Interviewer: The target is an XRE family transcriptional regulator from Kyrpidia, or possibly one domain of it: MTGLTRLEILRRARGWTQTDVSRMIGVSGGLISHIERRVRSSYPKLRRALSELYGVPEESLFDDLGMARLIDAEALRRLAG
The starting binder is a nanobody: QVQLVESGGGLVQAGGSLRLSCAASGSISSFYASGWYRQAPGKQRELVATITSDGYTFYADSVKGRFTISRDNAKNTVYLQMNSLKPEDTAVYYCRHSQQYGDDYDEYWGQGTQVTVSS

Co-folded model of the target and the binder:
């Protein structure tokens, strides 16, 4: 896997579409996709809204530059192998 | 400035009903997304229901079929009709409104209203 974000995992675990999330927090339809695919960085109010929606800290979802964090699947595979 | 005021909370026996209201006041444009969250003691705040100005609704699985969200756009008010209440519905309920306009994102939260469901 090359780019699965923690945001996408949390959303899929709840059975939500990207459109569902955009409507739940009240943002434009394409923004969630762009953030999850790391096409653009997030802004502070968006990070807070997503943290509140998922019930997790902002720093678990976004790095210091506001980009959505990836799942560290390769580091876990190296530790296992 | 926008202020959200929740009302309608209280103590009710299991199986009962309550209707929560959230009125928005101040200098506001209409909100796109409105919703209710709740927080029980010792738990994280969770989304309960959402409604948008164009008619989208969402309900958490734990409340589907029992709760109904609605809005009155002319009064900038959102409602939560809560039927068949259970003790596990006990929480502080917060209303939330939001709107994205260009590069601006506005969100507003109420102060919360206590709902207590006795067994």
Where do they meet?

Designer: With each chain numbered sequentially, the nanobody's CDR loops gather around the target's Arg23, Met24, Ile25 and Gly26, where a helix ends in a loop. CDR3 continues to the target's Lys45 and Arg48, and the framework reaches its Glu52 to Gly55. Everything said here about binding comes from predicted structures, and nothing is measured.

Interviewer: What does S53D do?

Designer: The binder's Ser53, in CDR2, has no steady target contact. With aspartate, predicted affinity falls sharply. No reliable pose emerges, and the original contacts don't explain why.

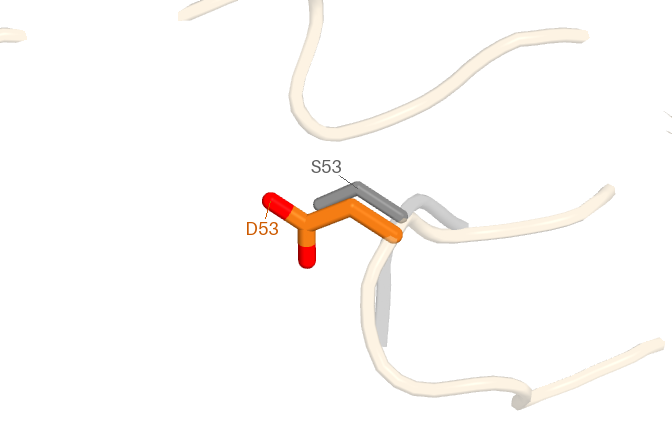
S53D, with no target residue near enough to draw; close-ups show old side chains gray, new ones orange and target residues blue. In every panel, a dashed line is a polar contact in that particular model; the text goes by what most predictions agree on, which may be fewer bonds.

Interviewer: And T52Y, next door?

Designer: The binder's Thr52 rests against the target's Arg23. This brings a large fall in predicted affinity, with no dependable pose. A tyrosine ring may be too big for that space.

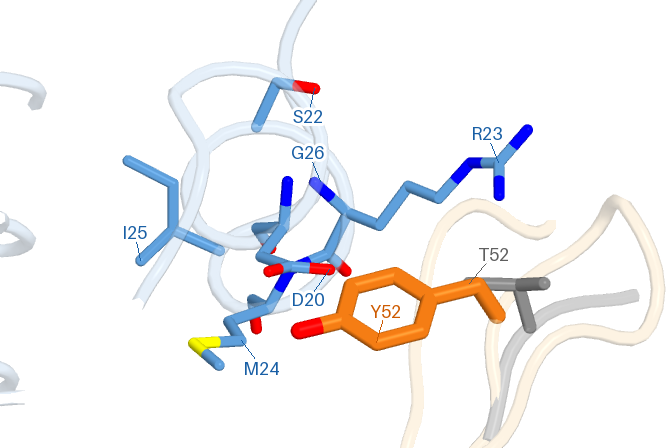
T52Y overlaid on the earlier pose, near target Asp20, Arg23 and Met24.

Interviewer: How about T52I/Q100R/Y105F?

Designer: Besides Thr52, this changes two CDR3 residues. Gln100 lies along the target's Gly26 to Ser28, hydrogen bonding to the backbone. Tyr105 packs against the target's Ile25, Val27, Lys45 and Ala49 and bonds to Ile25's backbone. Predicted affinity falls steeply. The binder cannot be placed with confidence, and no single mutation can be blamed.

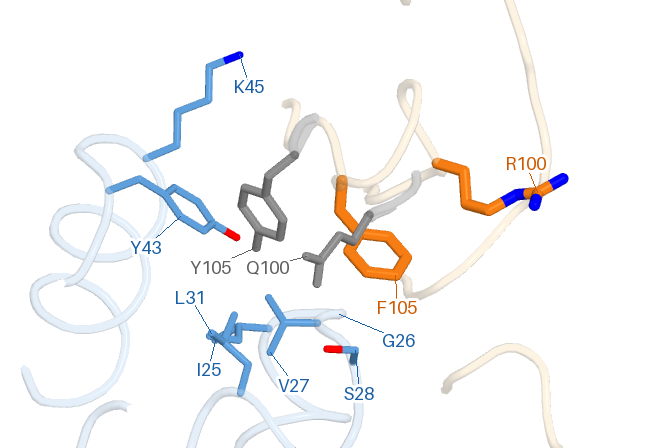
Y105F and Q100R overlaid on the earlier pose, near target Ile25, Val27, Ser28 and Lys45.

Interviewer: What happens with A33L/Y105F/E107K?

Designer: Ala33 in CDR1 grazes the target's Arg23 to Gly26, and Tyr105 sits as before. Glu107 forms a salt bridge with the target's Arg48, though it is also near the like-charged Glu52. Predicted affinity falls a long way, leaving no trustworthy pose. Leucine could crowd the target's backbone, and lysine could repel Arg48.

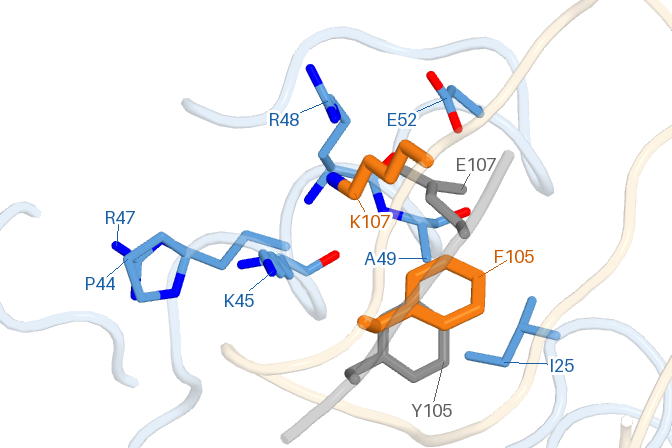
Y105F and E107K overlaid on the earlier pose, near target Ile25, Lys45, Arg48 and Glu52.

Interviewer: And Y56T/R96K/D106E?

Designer: Tyr56 hydrogen bonds to the target's Asp20 and leans on its Arg23. Arg96 brushes the target's Met24, Ile25 and Ala49, while Asp106 has no lasting contact. Here predicted affinity falls, so the starting design remains the current lead. Thr56 bonds to Arg23 instead, Lys96 only grazes Ala49, and Glu106 stays free. The binder also loses some packing on the target's Trp16 and Met24, which may contribute.

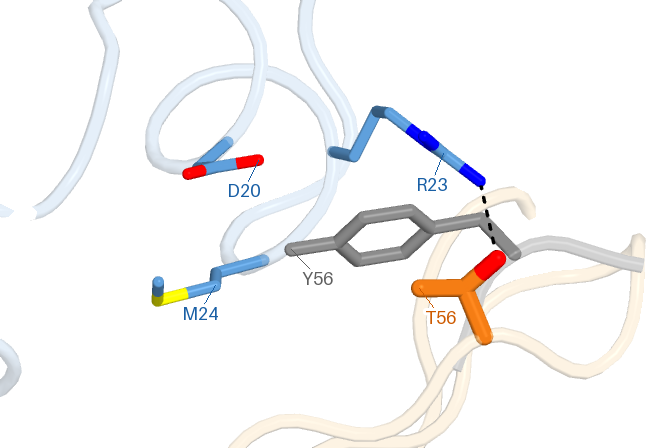
Y56T beside target Asp20, Arg23 and Met24.

Interviewer: What about F31I/A33S/Y105F?

Designer: Phe31 makes no steady contact, Ala33 skims the target's helix end, and Tyr105 has its bond to Ile25. Predicted affinity rises, and this becomes the current lead. Ile31 stays clear, but Ser33 hydrogen bonds to the backbone of the target's Arg23 and Met24. Phe105 gives up the Ile25 bond and adds packing on the target's Tyr43 and Leu46. A small hydroxyl plausibly suits exposed carbonyls at a helix end, and a plain ring a hydrophobic patch. Still, Y105F also appears in two designs that fare poorly, so it cannot take the credit alone.

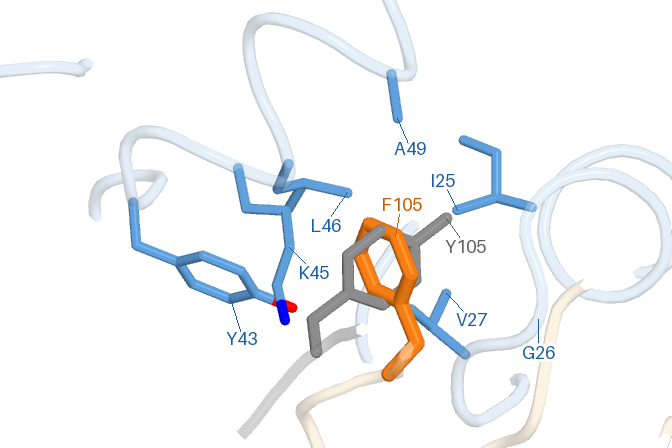
Y105F among target Ile25, Val27, Tyr43, Lys45 and Leu46.

Interviewer: What does D106Y do on top of that?

Designer: In the current lead, Asp106 only brushes the target's Lys45. The swap makes predicted affinity rise, so it is carried forward. Tyr106 has no steady target contact, leaving the gain unexplained; an effect on CDR3's shape is one possibility.

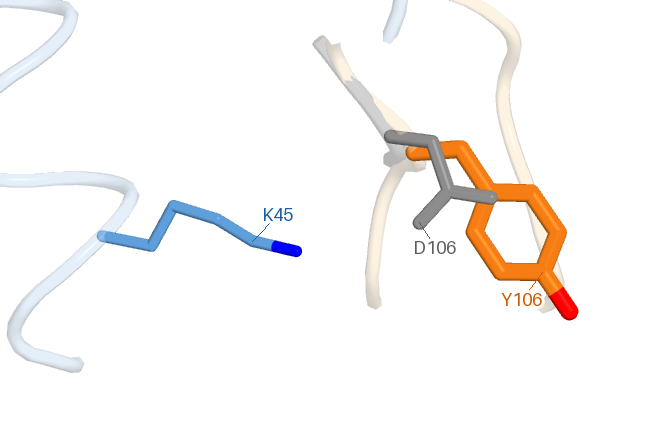
D106Y near target Lys45.

Interviewer: And Y59V/D104V/F105R?

Designer: Tyr59 grazes the target's Trp16. Asp104 packs on the target's Tyr43 and pairs with its Lys45, and Phe105 fills the hydrophobic patch. There is a steep fall in predicted affinity, and no convincing pose. Removing a salt bridge while placing a positive charge beside Lys45 is a likely cause.

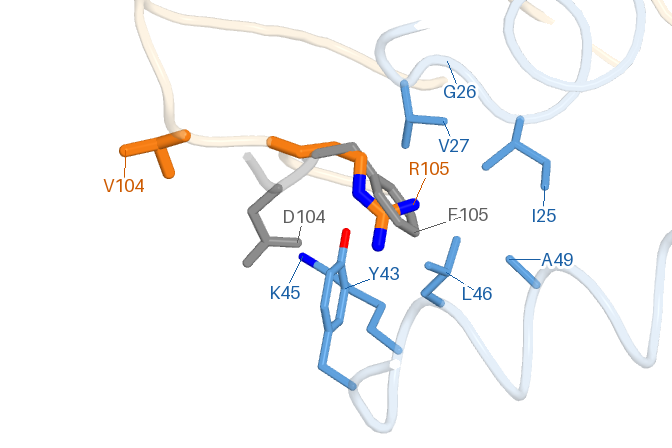
F105R and D104V overlaid on the earlier pose, near target Ile25, Tyr43, Lys45 and Leu46.

Interviewer: How does T50F/R96V/F105Q fare?

Designer: Thr50 packs on the target's Met24, Arg96 now hydrogen bonds to the backbone of Met24 and Ile25, and Phe105 occupies its patch. Predicted affinity falls heavily. The binder adopts another pose, with Phe50 on the target's Leu4, Ile9 and Arg12, and neither Val96 nor Gln105 in steady contact. Changing three anchors together probably undoes the original fit.

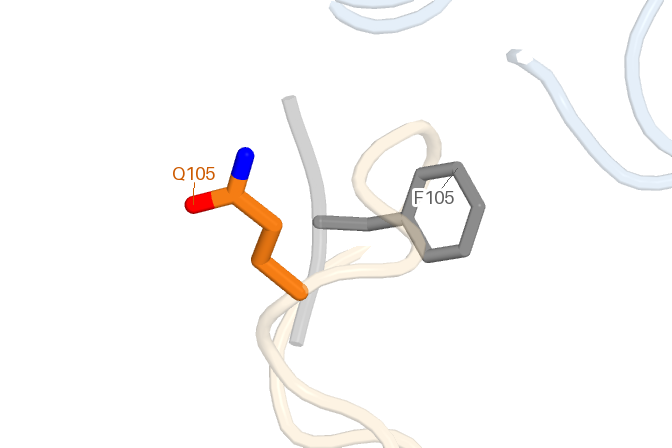
F105Q, with the earlier binder overlaid on this design's pose and no target residue near enough to draw.

Interviewer: What about Y56G/Y59W/S98D?

Designer: Tyr56 now bonds to and packs on the target's Arg23, Tyr59 skims its Trp16, and Ser98 hydrogen bonds to its Ile25 backbone. Predicted affinity falls far, with no reliable pose. Glycine removes the side chain contacting Arg23, and a charged aspartate cannot donate a hydrogen bond as serine can, so either might matter.

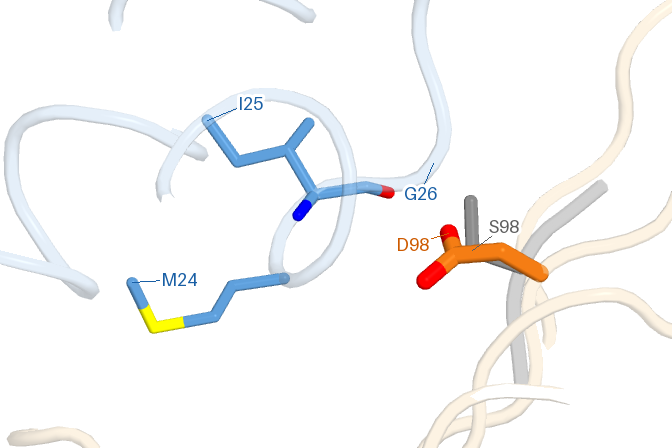
S98D overlaid on the earlier pose, near target Met24, Ile25 and Gly26.

Interviewer: What does S53D do in the current lead?

Designer: Ser53 still has no steady contact. Again predicted affinity falls sharply. Asp53 finds no partner, while the binder's neighboring Asp54 pairs with the target's Arg23 and Ser33 loses its bond to Met24. Adjacent negative charges may unsettle CDR2.

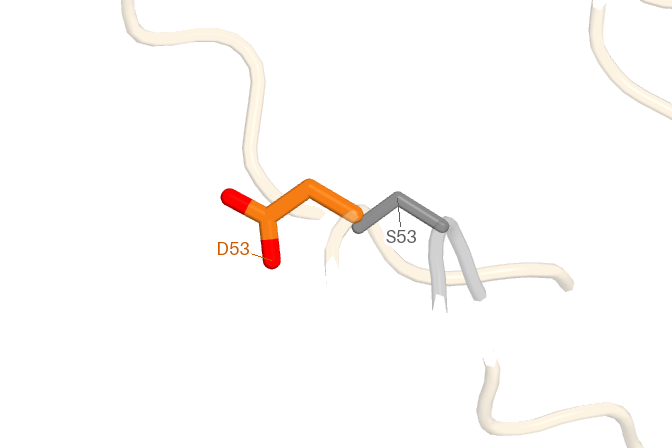
S53D, with no target residue near enough to draw.

Interviewer: And S53D/Y56R/Q100G?

Designer: Ser53 is free, Tyr56 holds the target's Arg23, and Gln100 runs along its Gly26 to Ser28. With these together, predicted affinity rises, giving a new lead. Asp53 forms a salt bridge with Arg23, Arg56 forms one with the target's Asp20, and Gly100 just grazes Gly26. The CDR2 charges appear to complement the opposite pair on the target's helix. Since S53D alone is unfavorable, its value seems to depend on one or both accompanying mutations.

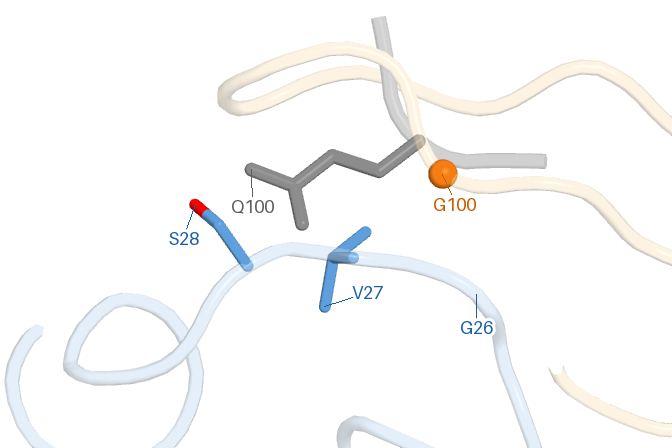
Q100G beside target Gly26, Val27 and Ser28.

Interviewer: How about T52S/D53F/F105Y?

Designer: Thr52 and Asp53 both engage the target's Arg23, and Phe105 sits in the hydrophobic patch. The result is a large fall in predicted affinity. Ser52 and Phe53 both pack on Arg23, whose salt bridge passes to the binder's Asp54. Tyr105 regains the bond to the target's Ile25 but loses Gly26 and Leu46. The altered charge pairing and ring packing could both contribute.

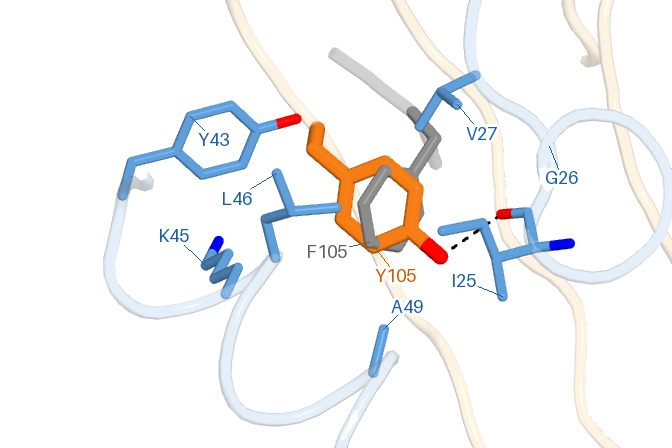
F105Y among target Ile25, Val27, Tyr43, Lys45 and Leu46.

Interviewer: And Y32W/S33G/Y59F?

Designer: Tyr32 packs on the target's Gly26, Ser33 bonds to the backbone of its Arg23 and Met24, and Tyr59 brushes its Trp16. Predicted affinity holds about level, so the current lead stays. Trp32 spreads over Arg23, Gly26 and Val27, Gly33 lacks the serine's bonds, and Phe59 still grazes Trp16. Extra packing may offset the lost bonds, or those bonds may matter little.

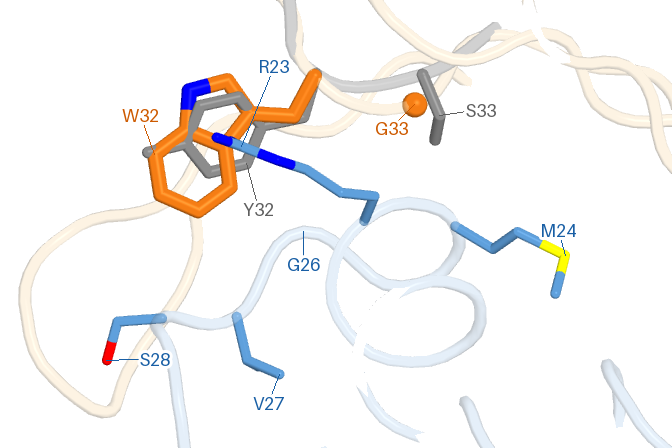
Y32W and S33G near target Arg23, Met24, Gly26 and Val27.

Interviewer: What does Y101W do?

Designer: Tyr101 makes only glancing contact with the target's Gly26. Predicted affinity is essentially unchanged, and the mutation is not kept. Tryptophan touches just as lightly, so the larger ring apparently has nothing more to grip.

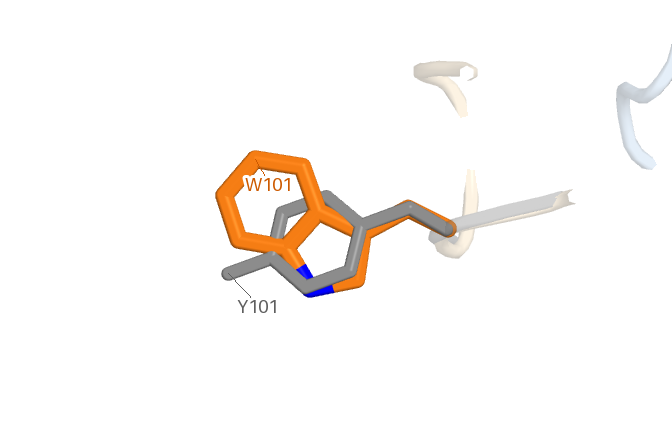
Y101W, with no target residue near enough to draw.

Interviewer: What about D53F/F58N/F105Y?

Designer: Asp53 pairs with the target's Arg23, Phe58 covers its Trp16, Asp20 and Met24, and Phe105 fills the patch. Predicted affinity falls steeply, and no dependable pose remains. D53F and F105Y again share a poor result, and a small polar asparagine probably cannot replace Phe58's hydrophobic packing.

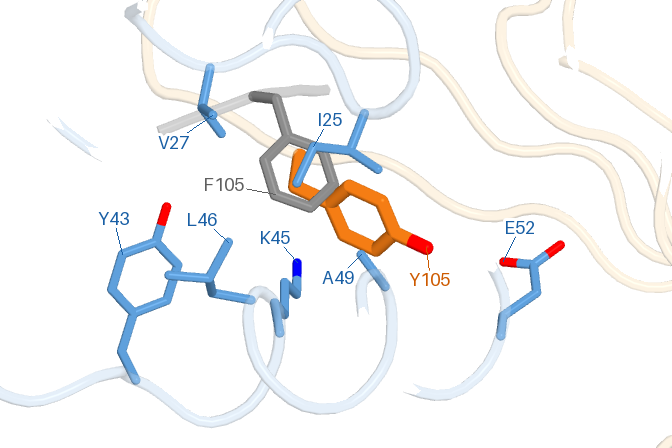
F105Y overlaid on the earlier pose, near target Ile25, Val27, Tyr43 and Leu46.

Interviewer: And T52H by itself?

Designer: Thr52 still rests on the target's Arg23. Histidine makes predicted affinity fall markedly, even though it packs on both Asp20 and Arg23. The ring may intrude on the neighboring salt bridges. With tyrosine also unfavorable alone, this position seems to have little room for rings.

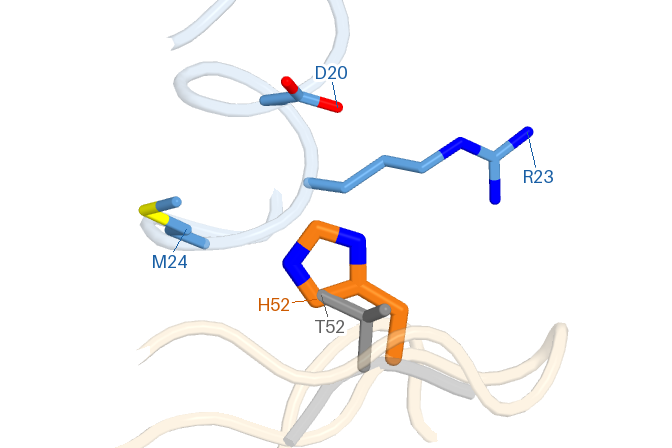
T52H beside target Asp20, Arg23 and Met24.

Interviewer: How does T52Y/F58K/G100S fare?

Designer: Thr52 contacts the target's Arg23, Phe58 covers its Trp16, Asp20 and Met24, and Gly100 skims its Gly26. Predicted affinity falls, and the pose changes. Tyr52 bonds to the backbone of the target's Glu52, Lys58 forms a salt bridge with that glutamate, and Ser100 packs on the target's Pro57. These contacts apparently do not make up for the original ones.

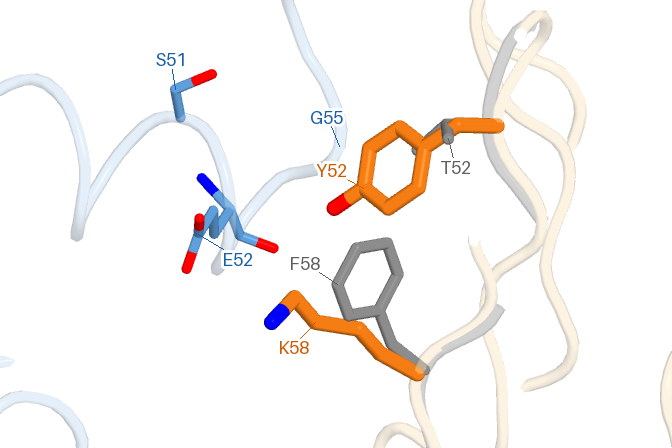
F58K and T52Y near target Ser51, Glu52 and Gly55, with the earlier binder overlaid on this design's pose.

Interviewer: Which design comes out best overall?

Designer: The one carrying F31I/A33S/S53D/Y56R/Q100G/Y105F/D106Y. Its predicted affinity is far above the start's, and its interface is confidently modelled.
Its sequence is: QVQLVESGGGLVQAGGSLRLSCAASGSISSIYSSGWYRQAPGKQRELVATITDDGRTFYADSVKGRFTISRDNAKNTVYLQMNSLKPEDTAVYYCRHSQGYGDDFYEYWGQGTQVTVSS

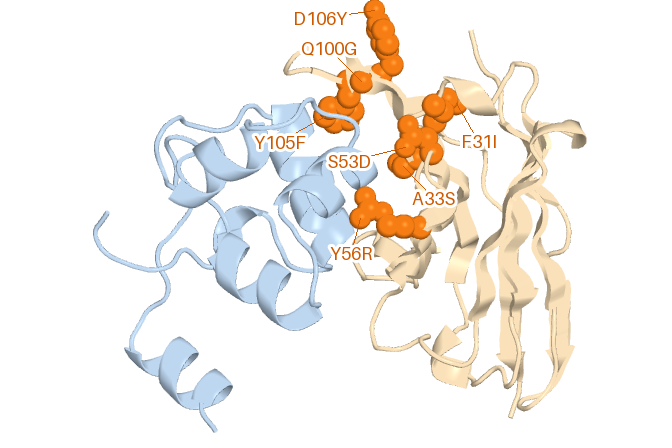
The final complex, with the target pale blue, the binder pale orange and side chains that differ from the start as orange spheres.

Interviewer: So what does this target want from a binder?

Designer: The predictions favor hydrogen bond donors facing the target's backbone from Arg23 to Ile25, supplied by the binder's Ser33, Arg96 and Ser98, though glycine at 33 is tolerated alongside Trp32 and Phe59. They favor aromatic rings on two hydrophobic surfaces: Phe58 on the target's Trp16 and Met24, and Phe105 among its Ile25, Val27, Tyr43 and Leu46.

Complementary charges surround that core. The binder's Asp53 and Arg56, which arrive together with Gly100, meet the target's Arg23 and Asp20. Its Asp103, Asp104 and Glu107 meet the target's Arg40, Lys45 and Arg48, while framework Tyr37, Arg45 and Leu47 hold the target's Glu52 region. Threonine is the favored residue at binder position 52, and tyrosine at 106 helps without a clear contact.

The predictions argue against rings at 52 and against Asp53 introduced alone. Less directly, since these changes come in groups, they discourage bulk at 33 or 50, polar or charged replacements for Phe58 and Phe105, and removing the acidic residues that face the target's positive charges.